Designing a nanobody against a Saccharopolyspora acyl carrier protein

Target, an acyl carrier protein from Saccharopolyspora (possibly one domain of it): MTEAIPREIDARLAEFVRSQWRDDSTLVEVGIDSLTAVRIVVGLLPDDDAEIDAARLGGIRTVGQFRQWLRDLLSEQAGVAR

Starting nanobody: QVQLQESGGGLVQPGGSLRLSCAASGSSGFRISMGWYRQTPGNQRELVATIGIIGRIKYADSLKGRFTISRENAENTVYLQMNSLKPEDTAIYYCKYKALYYGSPTQTYWGQGTQVTVSS

The predicted pose of the binder on its target:
Amino acid sequence: MTEAIPREIDARLAEFVRSQWRDDSTLVEVGIDSLTAVRIVVGLLPDDDAEIDAARLGGIRTVGQFRQWLRDLLSEQAGVAR
Amino acid sequence: QVQLQESGGGLVQPGGSLRLSCAASGSSGFRISMGWYRQTPGNQRELVATIGIIGRIKYADSLKGRFTISRENAENTVYLQMNSLKPEDTAIYYCKYKALYYGSPTQTYWGQGTQVTVSS
Repeated sequence: MTEAIPREIDARLAEFVRSQWRDDSTLVEVGIDSLTAVRIVVGLLPDDDAEIDAARLGGIRTVGQFRQWLRDLLSEQAGVAR
Repeated sequence: QVQLQESGGGLVQPGGSLRLSCAASGSSGFRISMGWYRQTPGNQRELVATIGIIGRIKYADSLKGRFTISRENAENTVYLQMNSLKPEDTAIYYCKYKALYYGSPTQTYWGQGTQVTVSS
């Protein structure tokens, strides 16, 4: 289901962010540093051998941008043909 | 630039054991996984075992139970304990290191390989 990915992402984020967050919350504000971001994304992938294109990750500042990047990444990994 | 040094290979009799080690140096990215692949002439490298940044371990199904991957705490070194070795385990064993750098796709590094020969 297409809604499973967003729910999985939010569940994973909740393991690291103890406070309430909004899409416009900054990653710094919620305590997601570089290492934490990597641990979040790796835990959402089926194994550690997956390719991760982090080209845009350095420019991400908000939780909403991070969630969108995760959605894009996980959709590609799902391998669903259109 | 990451450099990988494998050691521990050699000649061993069937039923014997070997312990491989791989030390990584020069890393500046996030080390998302390290592990071992093996290759026989004319074939593609195949998974043996990996251990990841979040502690997830993966083995090739056919090798589970005979091989154990581990790492030193807080170090860039992984080990492969190989028990009950069989002639079909004869191969070059390569260390694989996968790093994430912000601003690029993940990068994969391979060691030069260490030969394991299981023969009478």

The target site has a helical part, including Ser34, Val38, Arg39, Val42 and Leu57, and a loop from Leu45 to Ala55 that mixes acidic and nonpolar residues. Numbering is sequential along each chain, rather than by an antibody scheme. Every structure and binding outcome here is computed, not measured. Each trial mutates the baseline, the best binder so far. Mutations come in groups, so their individual effects remain uncertain.

Problem 1. Would the binder bind better or worse after Gly52 to Asn, Lys98 to Arg and Thr106 to Ser?

Solution. Better, by prediction, and this becomes the baseline. In CDR2, Asn52 packs against target Val42 and hydrogen bonds to target Asp48, which glycine only grazed. In CDR3, Arg98 gives up lysine's salt bridge to target Glu51 and bonds to the backbone of target Asp48 and Ala50. Ser106 loses a hydrogen bond to Glu51 but keeps those to target Ile52.

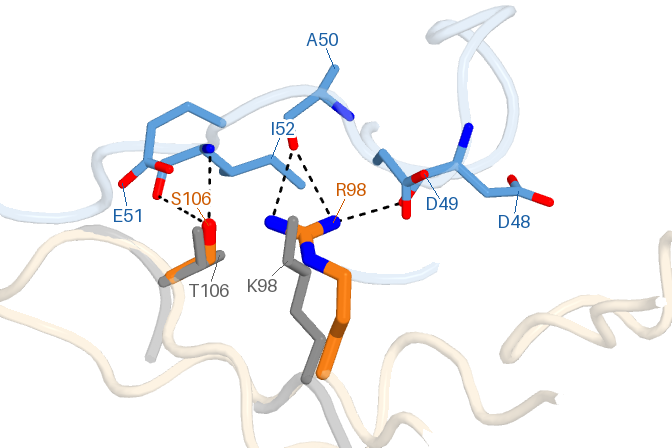
Lys98 to Arg and Thr106 to Ser beside target Asp48 to Ile52, with old side chains gray, new ones orange and target residues blue. Here and below, any dashes link polar atoms that lie close in one sampled model; a bond that most other predictions lack is treated as absent in the text.

Problem 2. With Thr50 to Trp and Arg98 to His, does the binder hold on as well as before?

Solution. Yes, about as well in the model, and the baseline stays. Trp50 in CDR2 gains packing and a hydrogen bond with target Asp48, but binder Asn52 loses its own. The shorter His98 no longer bonds to target Ala50. Gains and losses plausibly cancel.

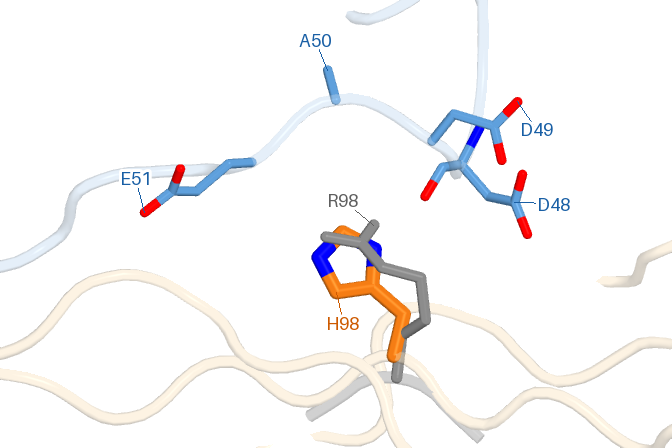
Arg98 to His beside target Asp48, Asp49, Ala50 and Glu51.

Problem 3. Do Ile53 to Glu and Ser106 to Glu enhance binding?

Solution. No, predicted binding falls sharply. Binder Ile53 in CDR2 packs against target Arg39 and Val42, and its backbone bonds to Arg39. Glutamate scarcely reaches either, despite the arginine's opposite charge. Glu106 keeps only part of serine's hold on target Ile52, and adds negative charge near an acidic loop.

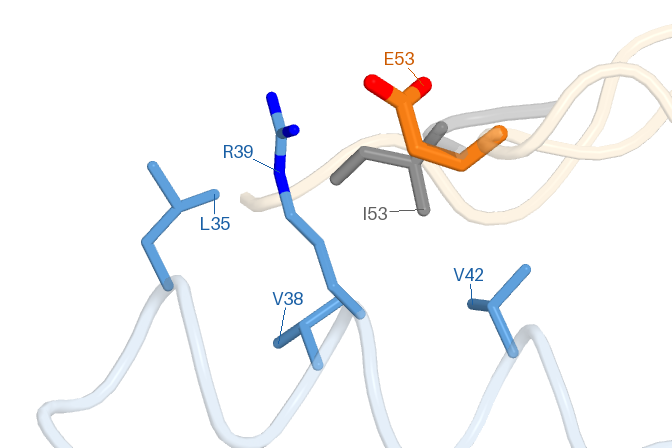
Ile53 to Glu beside target Val38, Arg39 and Val42.

Problem 4. Claim: Ile53 to Trp with Gly103 to Asp makes a better binder. Agree or disagree?

Solution. Disagree; it is predicted to bind far worse. Trp53 still touches target Val42 but loses Arg39, and binder Ile32 and Asn52 come away from Val42. Asp103 in CDR3 adds contact with target Gly58, yet the bulky indole may unsettle the fit along the helix.

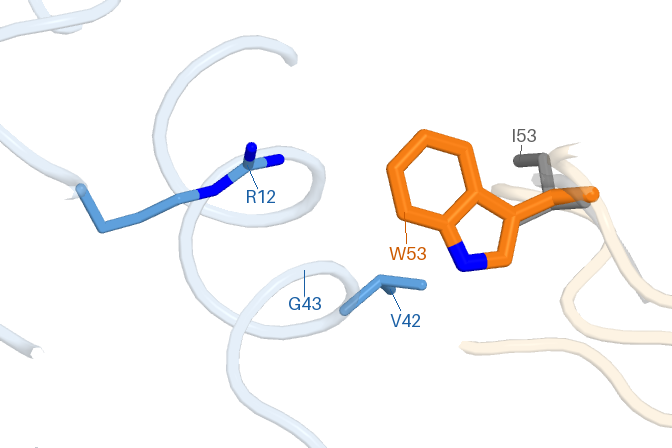
Ile53 to Trp near target Arg12, Val42 and Gly43, with the old binder laid onto the new pose.

Problem 5. Should I expect Phe30 to Tyr and Pro105 to Gly to boost binding?

Solution. Yes, a boost is predicted, and both mutations enter the baseline. Tyr30 in CDR1 covers target Ser34, Leu35 and Val38 just as phenylalanine did. Residue 105 makes little contact either way, but neighboring Ser104 gains a backbone hydrogen bond with target Ala55. Replacing rigid proline may let CDR3 settle against the target loop.

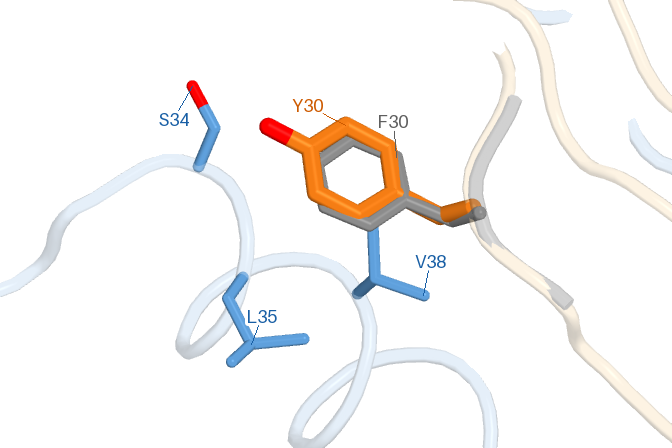
Phe30 to Tyr beside target Ser34, Leu35 and Val38.

Problem 6. Would binding be better or worse after Leu100 to Trp and Ser104 to Gln?

Solution. Worse, the model suggests. Trp100 in CDR3 extends leucine's packing on target Val38 and Ile52 to Val41, Ala54, Leu57 and Trp69. However, Gln104 loses the backbone bond to target Ala55, and binder Gly103 loses its bond to Ala54. The extra packing may come at the expense of backbone pairing.

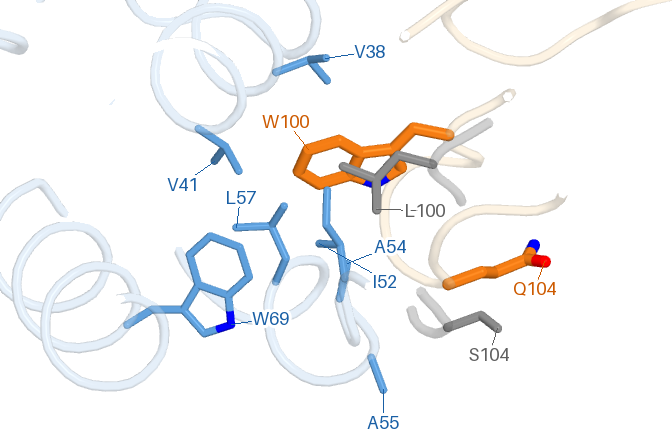
Leu100 to Trp and Ser104 to Gln near target Val38, Ile52, Ala54, Ala55 and Trp69.

Problem 7. Does the Ile53 to Leu, Gly103 to Met variant still hold onto the target as well?

Solution. No, its predicted hold is weaker. Leu53 preserves the packing on target Arg39 and Val42 but not the backbone hydrogen bond. Met103 trades glycine's backbone bond with target Ala54 for packing on Leu57 and Gly58. Nonpolar contact seems a poor substitute for these bonds.

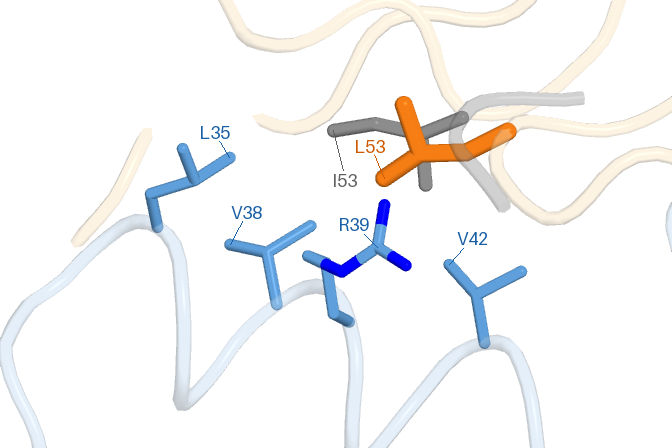
Ile53 to Leu beside target Val38, Arg39 and Val42.

Problem 8. Do Arg56 to Ala and Tyr102 to Ala enhance binding?

Solution. No, they reduce predicted binding. Arg56 in CDR2 forms a salt bridge with target Asp48 and bonds to the backbone of Val42 and Leu45. Tyr102 in CDR3 bonds to target Ser34 and packs on it, Val38 and Leu57. Alanine is too short for either job.

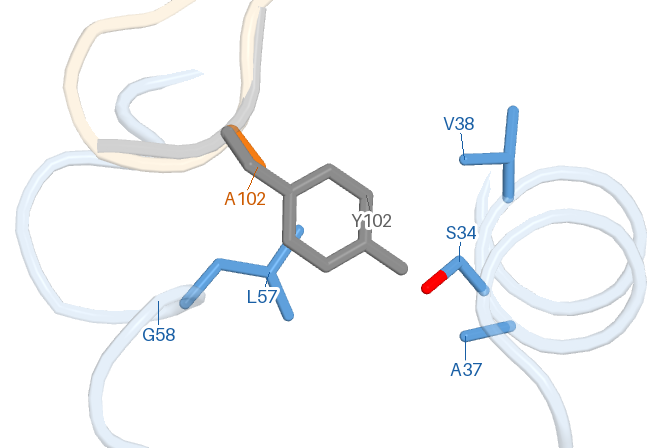
Tyr102 to Ala near target Ser34, Val38 and Leu57.

Problem 9. Claim: Ile32 to Met with Asn52 to Gly improves on the baseline. Agree or disagree?

Solution. Disagree; modelled binding is much worse. Met32 in CDR1 packs on target Val42 as isoleucine did, but Gly52 forfeits asparagine's contacts with target Val42 and Asp48. Binder Ile53 and Ile54 also stop packing on target Arg39, suggesting that Asn52 helps seat CDR2.

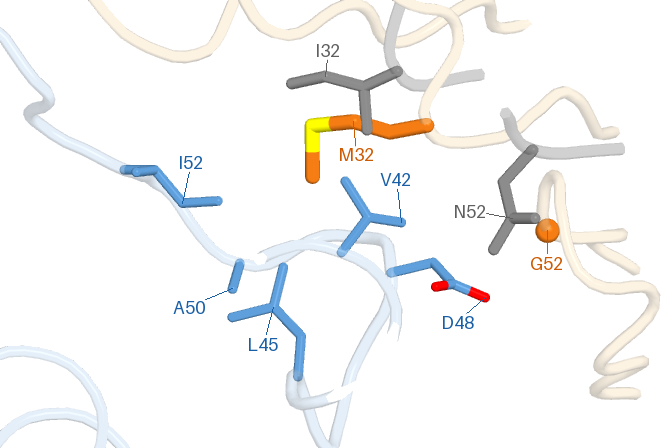
Ile32 to Met and Asn52 to Gly near target Val42, Leu45 and Asp48.

Problem 10. Should I expect a boost from Arg31 to Leu and Tyr102 to Ile?

Solution. Yes, the prediction improves, and this is the new baseline. Leu31 in CDR1 brushes target Val38, where arginine had no lasting contact. Ile102 keeps the packing on target Ser34 and Leu57 but drops tyrosine's hydrogen bond and Val38 contact. Binder Ser33 now meets target Asp48. These contacts do not clearly explain the gain.

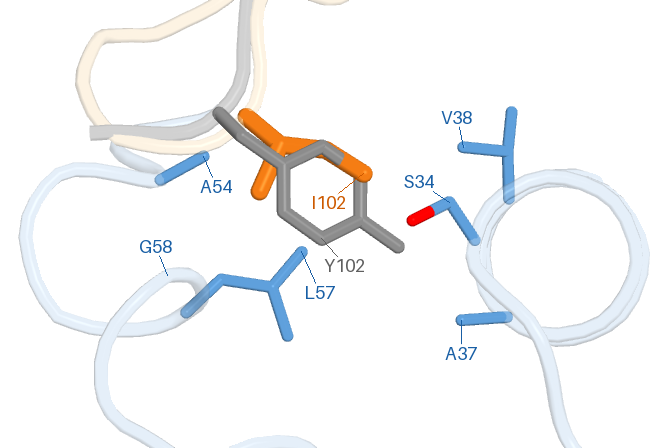
Tyr102 to Ile near target Ser34, Val38 and Leu57.

Problem 11. Would the binder do better or worse after Ile53 to Ser and Leu100 to Phe?

Solution. Worse, according to the prediction. Small, polar Ser53 largely lets go of target Arg39 and Val42. Phe100 adds target Leu57 to leucine's contacts, but binder Ile102 slips off target Ser34. Again a larger residue at 100 touches more without an overall gain.

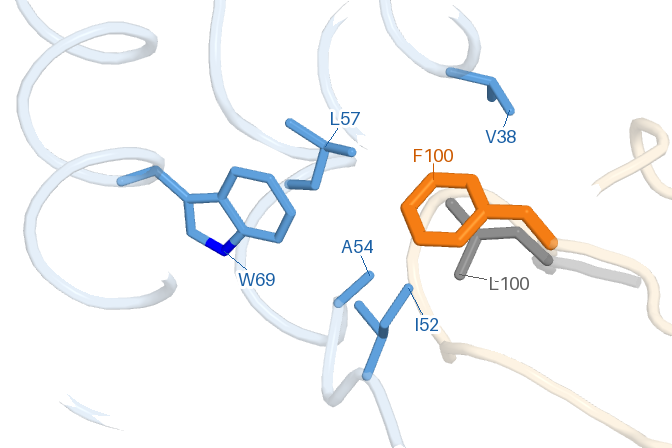
Leu100 to Phe near target Val38, Ile52, Ala54 and Leu57.

Problem 12. With Arg98 to Phe and Tyr101 to Asn, does the binder hold on as well as before?

Solution. No, it is expected to hold less well. Phe98 lies along target Asp48 to Glu51 but cannot donate arginine's hydrogen bonds to that backbone, a likely cost on so polar a surface. Binder residue 101 only skims target Ala54 in either form.

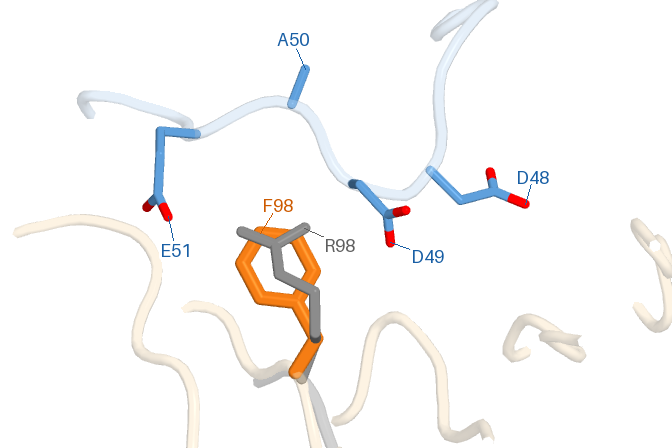
Arg98 to Phe beside target Asp48, Asp49, Ala50 and Glu51.

Problem 13. Do Ile102 to Asn and Gly105 to Tyr enhance binding?

Solution. No, computed binding drops steeply. Asn102 bonds to the backbone of target Gly58 but leaves Ser34, and binder Leu100 loses target Val38. Tyr105 gains packing and a hydrogen bond with target Asp53, which glycine lacked. Lost packing on the helix may outweigh these polar additions.

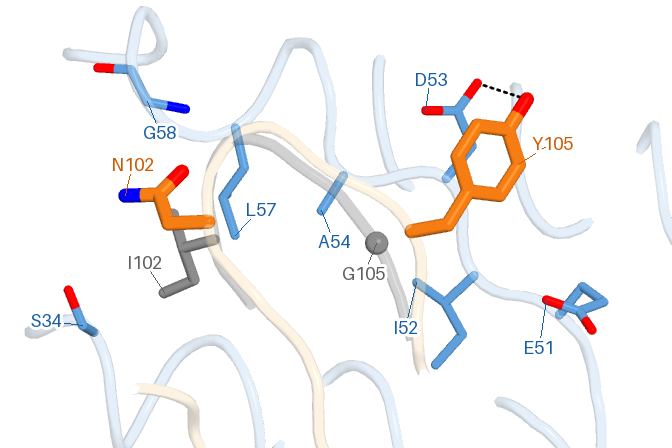
Ile102 to Asn and Gly105 to Tyr near target Ser34, Asp53, Leu57 and Gly58.

Problem 14. Claim: Gly103 to Ser with Ser106 to Gly makes a better binder. Agree or disagree?

Solution. Disagree; predicted binding is worse. Ser103 loses glycine's backbone bond to target Ala54, as does its neighbor Ser104. Gly106 loses serine's bonds and packing with target Ile52. Even these small changes appear to loosen CDR3 from the target loop.

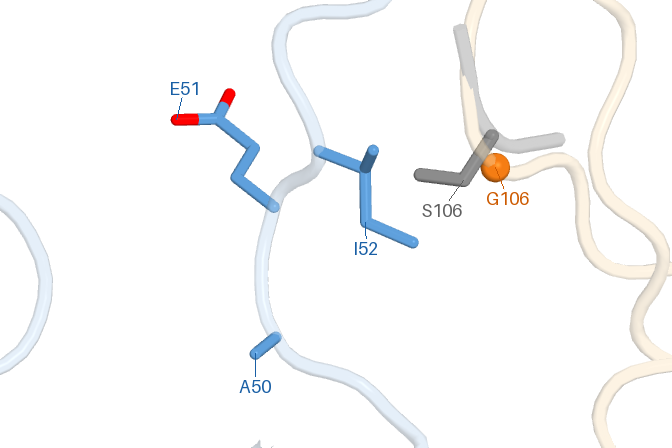
Ser106 to Gly beside target Ala50, Glu51 and Ile52.

Problem 15. Should I expect Asn52 to Lys, Leu100 to Ile and Tyr101 to Pro to boost binding?

Solution. No, expect a large decline. The model cannot place this binder reliably, so there are no new contacts to interpret. Lysine may fit poorly in asparagine's place by target Val42 and Asp48, isoleucine may alter leucine's packing, or proline may distort CDR3.

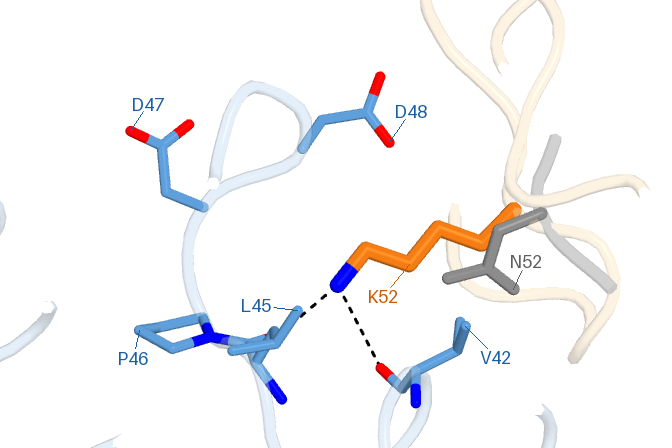
Asn52 to Lys near target Val42, Asp47 and Asp48.

Problem 16. Would binding be better or worse after Ser33 to Asp, Lys96 to His and Ser104 to Phe?

Solution. Worse, by prediction. Asp33 in CDR1 loses serine's packing on target Asp48, perhaps through charge repulsion, and binder Asn52 and Arg56 lose their bonds to it too. His96 in CDR3 gives up lysine's salt bridge with target Asp49. Phe104 keeps the backbone bonds to target Ala54 and Ala55, so the acidic patch looks the likelier source of the decline.

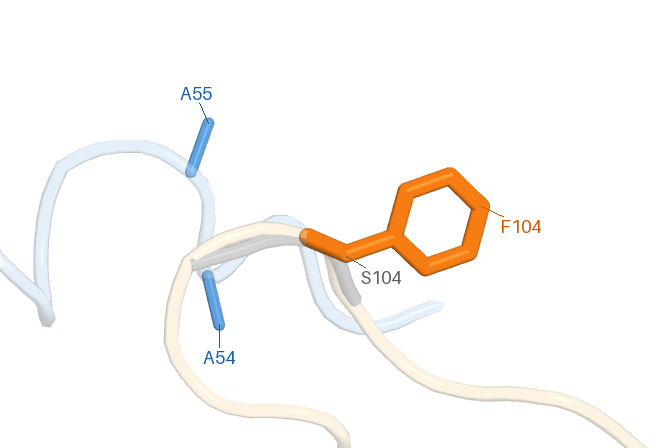
Ser104 to Phe beside target Ala54 and Ala55.

The best design is the trial 10 variant, which also carries the mutations from trials 1 and 5. It has a confidently modelled interface and is predicted to bind far better than the start.

Final nanobody: QVQLQESGGGLVQPGGSLRLSCAASGSSGYLISMGWYRQTPGNQRELVATINIIGRIKYADSLKGRFTISRENAENTVYLQMNSLKPEDTAIYYCKYRALYIGSGSQTYWGQGTQVTVSS

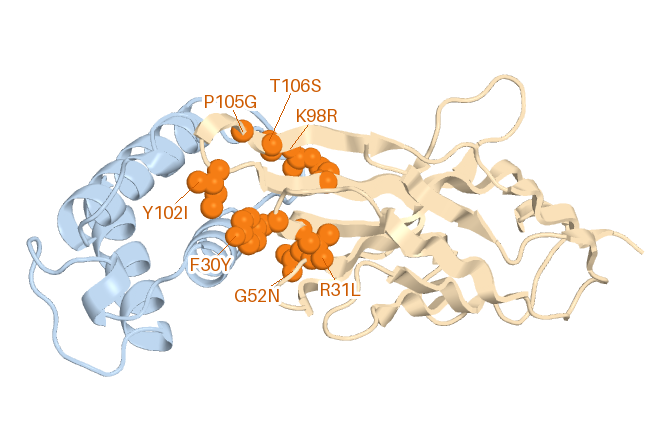
The final complex, with the target pale blue, the binder pale orange and side chains that differ from the start as orange spheres.

Against the target's helices, the predictions favor an aromatic residue at binder position 30 and medium-sized nonpolar side chains at 32, 53, 54, 100 and 102. Isoleucine is preferred at 53, where every variant with a replacement loses the bond to target Arg39. Around target Asp48 and Asp49, they favor hydrogen-bond donors and positive charge: binder Asn52, Arg56, Lys96 and Arg98. Along target Ile52 to Ala55, they favor a small-residue stretch, binder Gly103, Ser104, Gly105 and Ser106, that pairs backbone to backbone with the target. They discourage placing acidic residues near the acidic loop, stripping side chains from 52, 56 or 102, and adding bulk that gains packing while breaking backbone hydrogen bonds.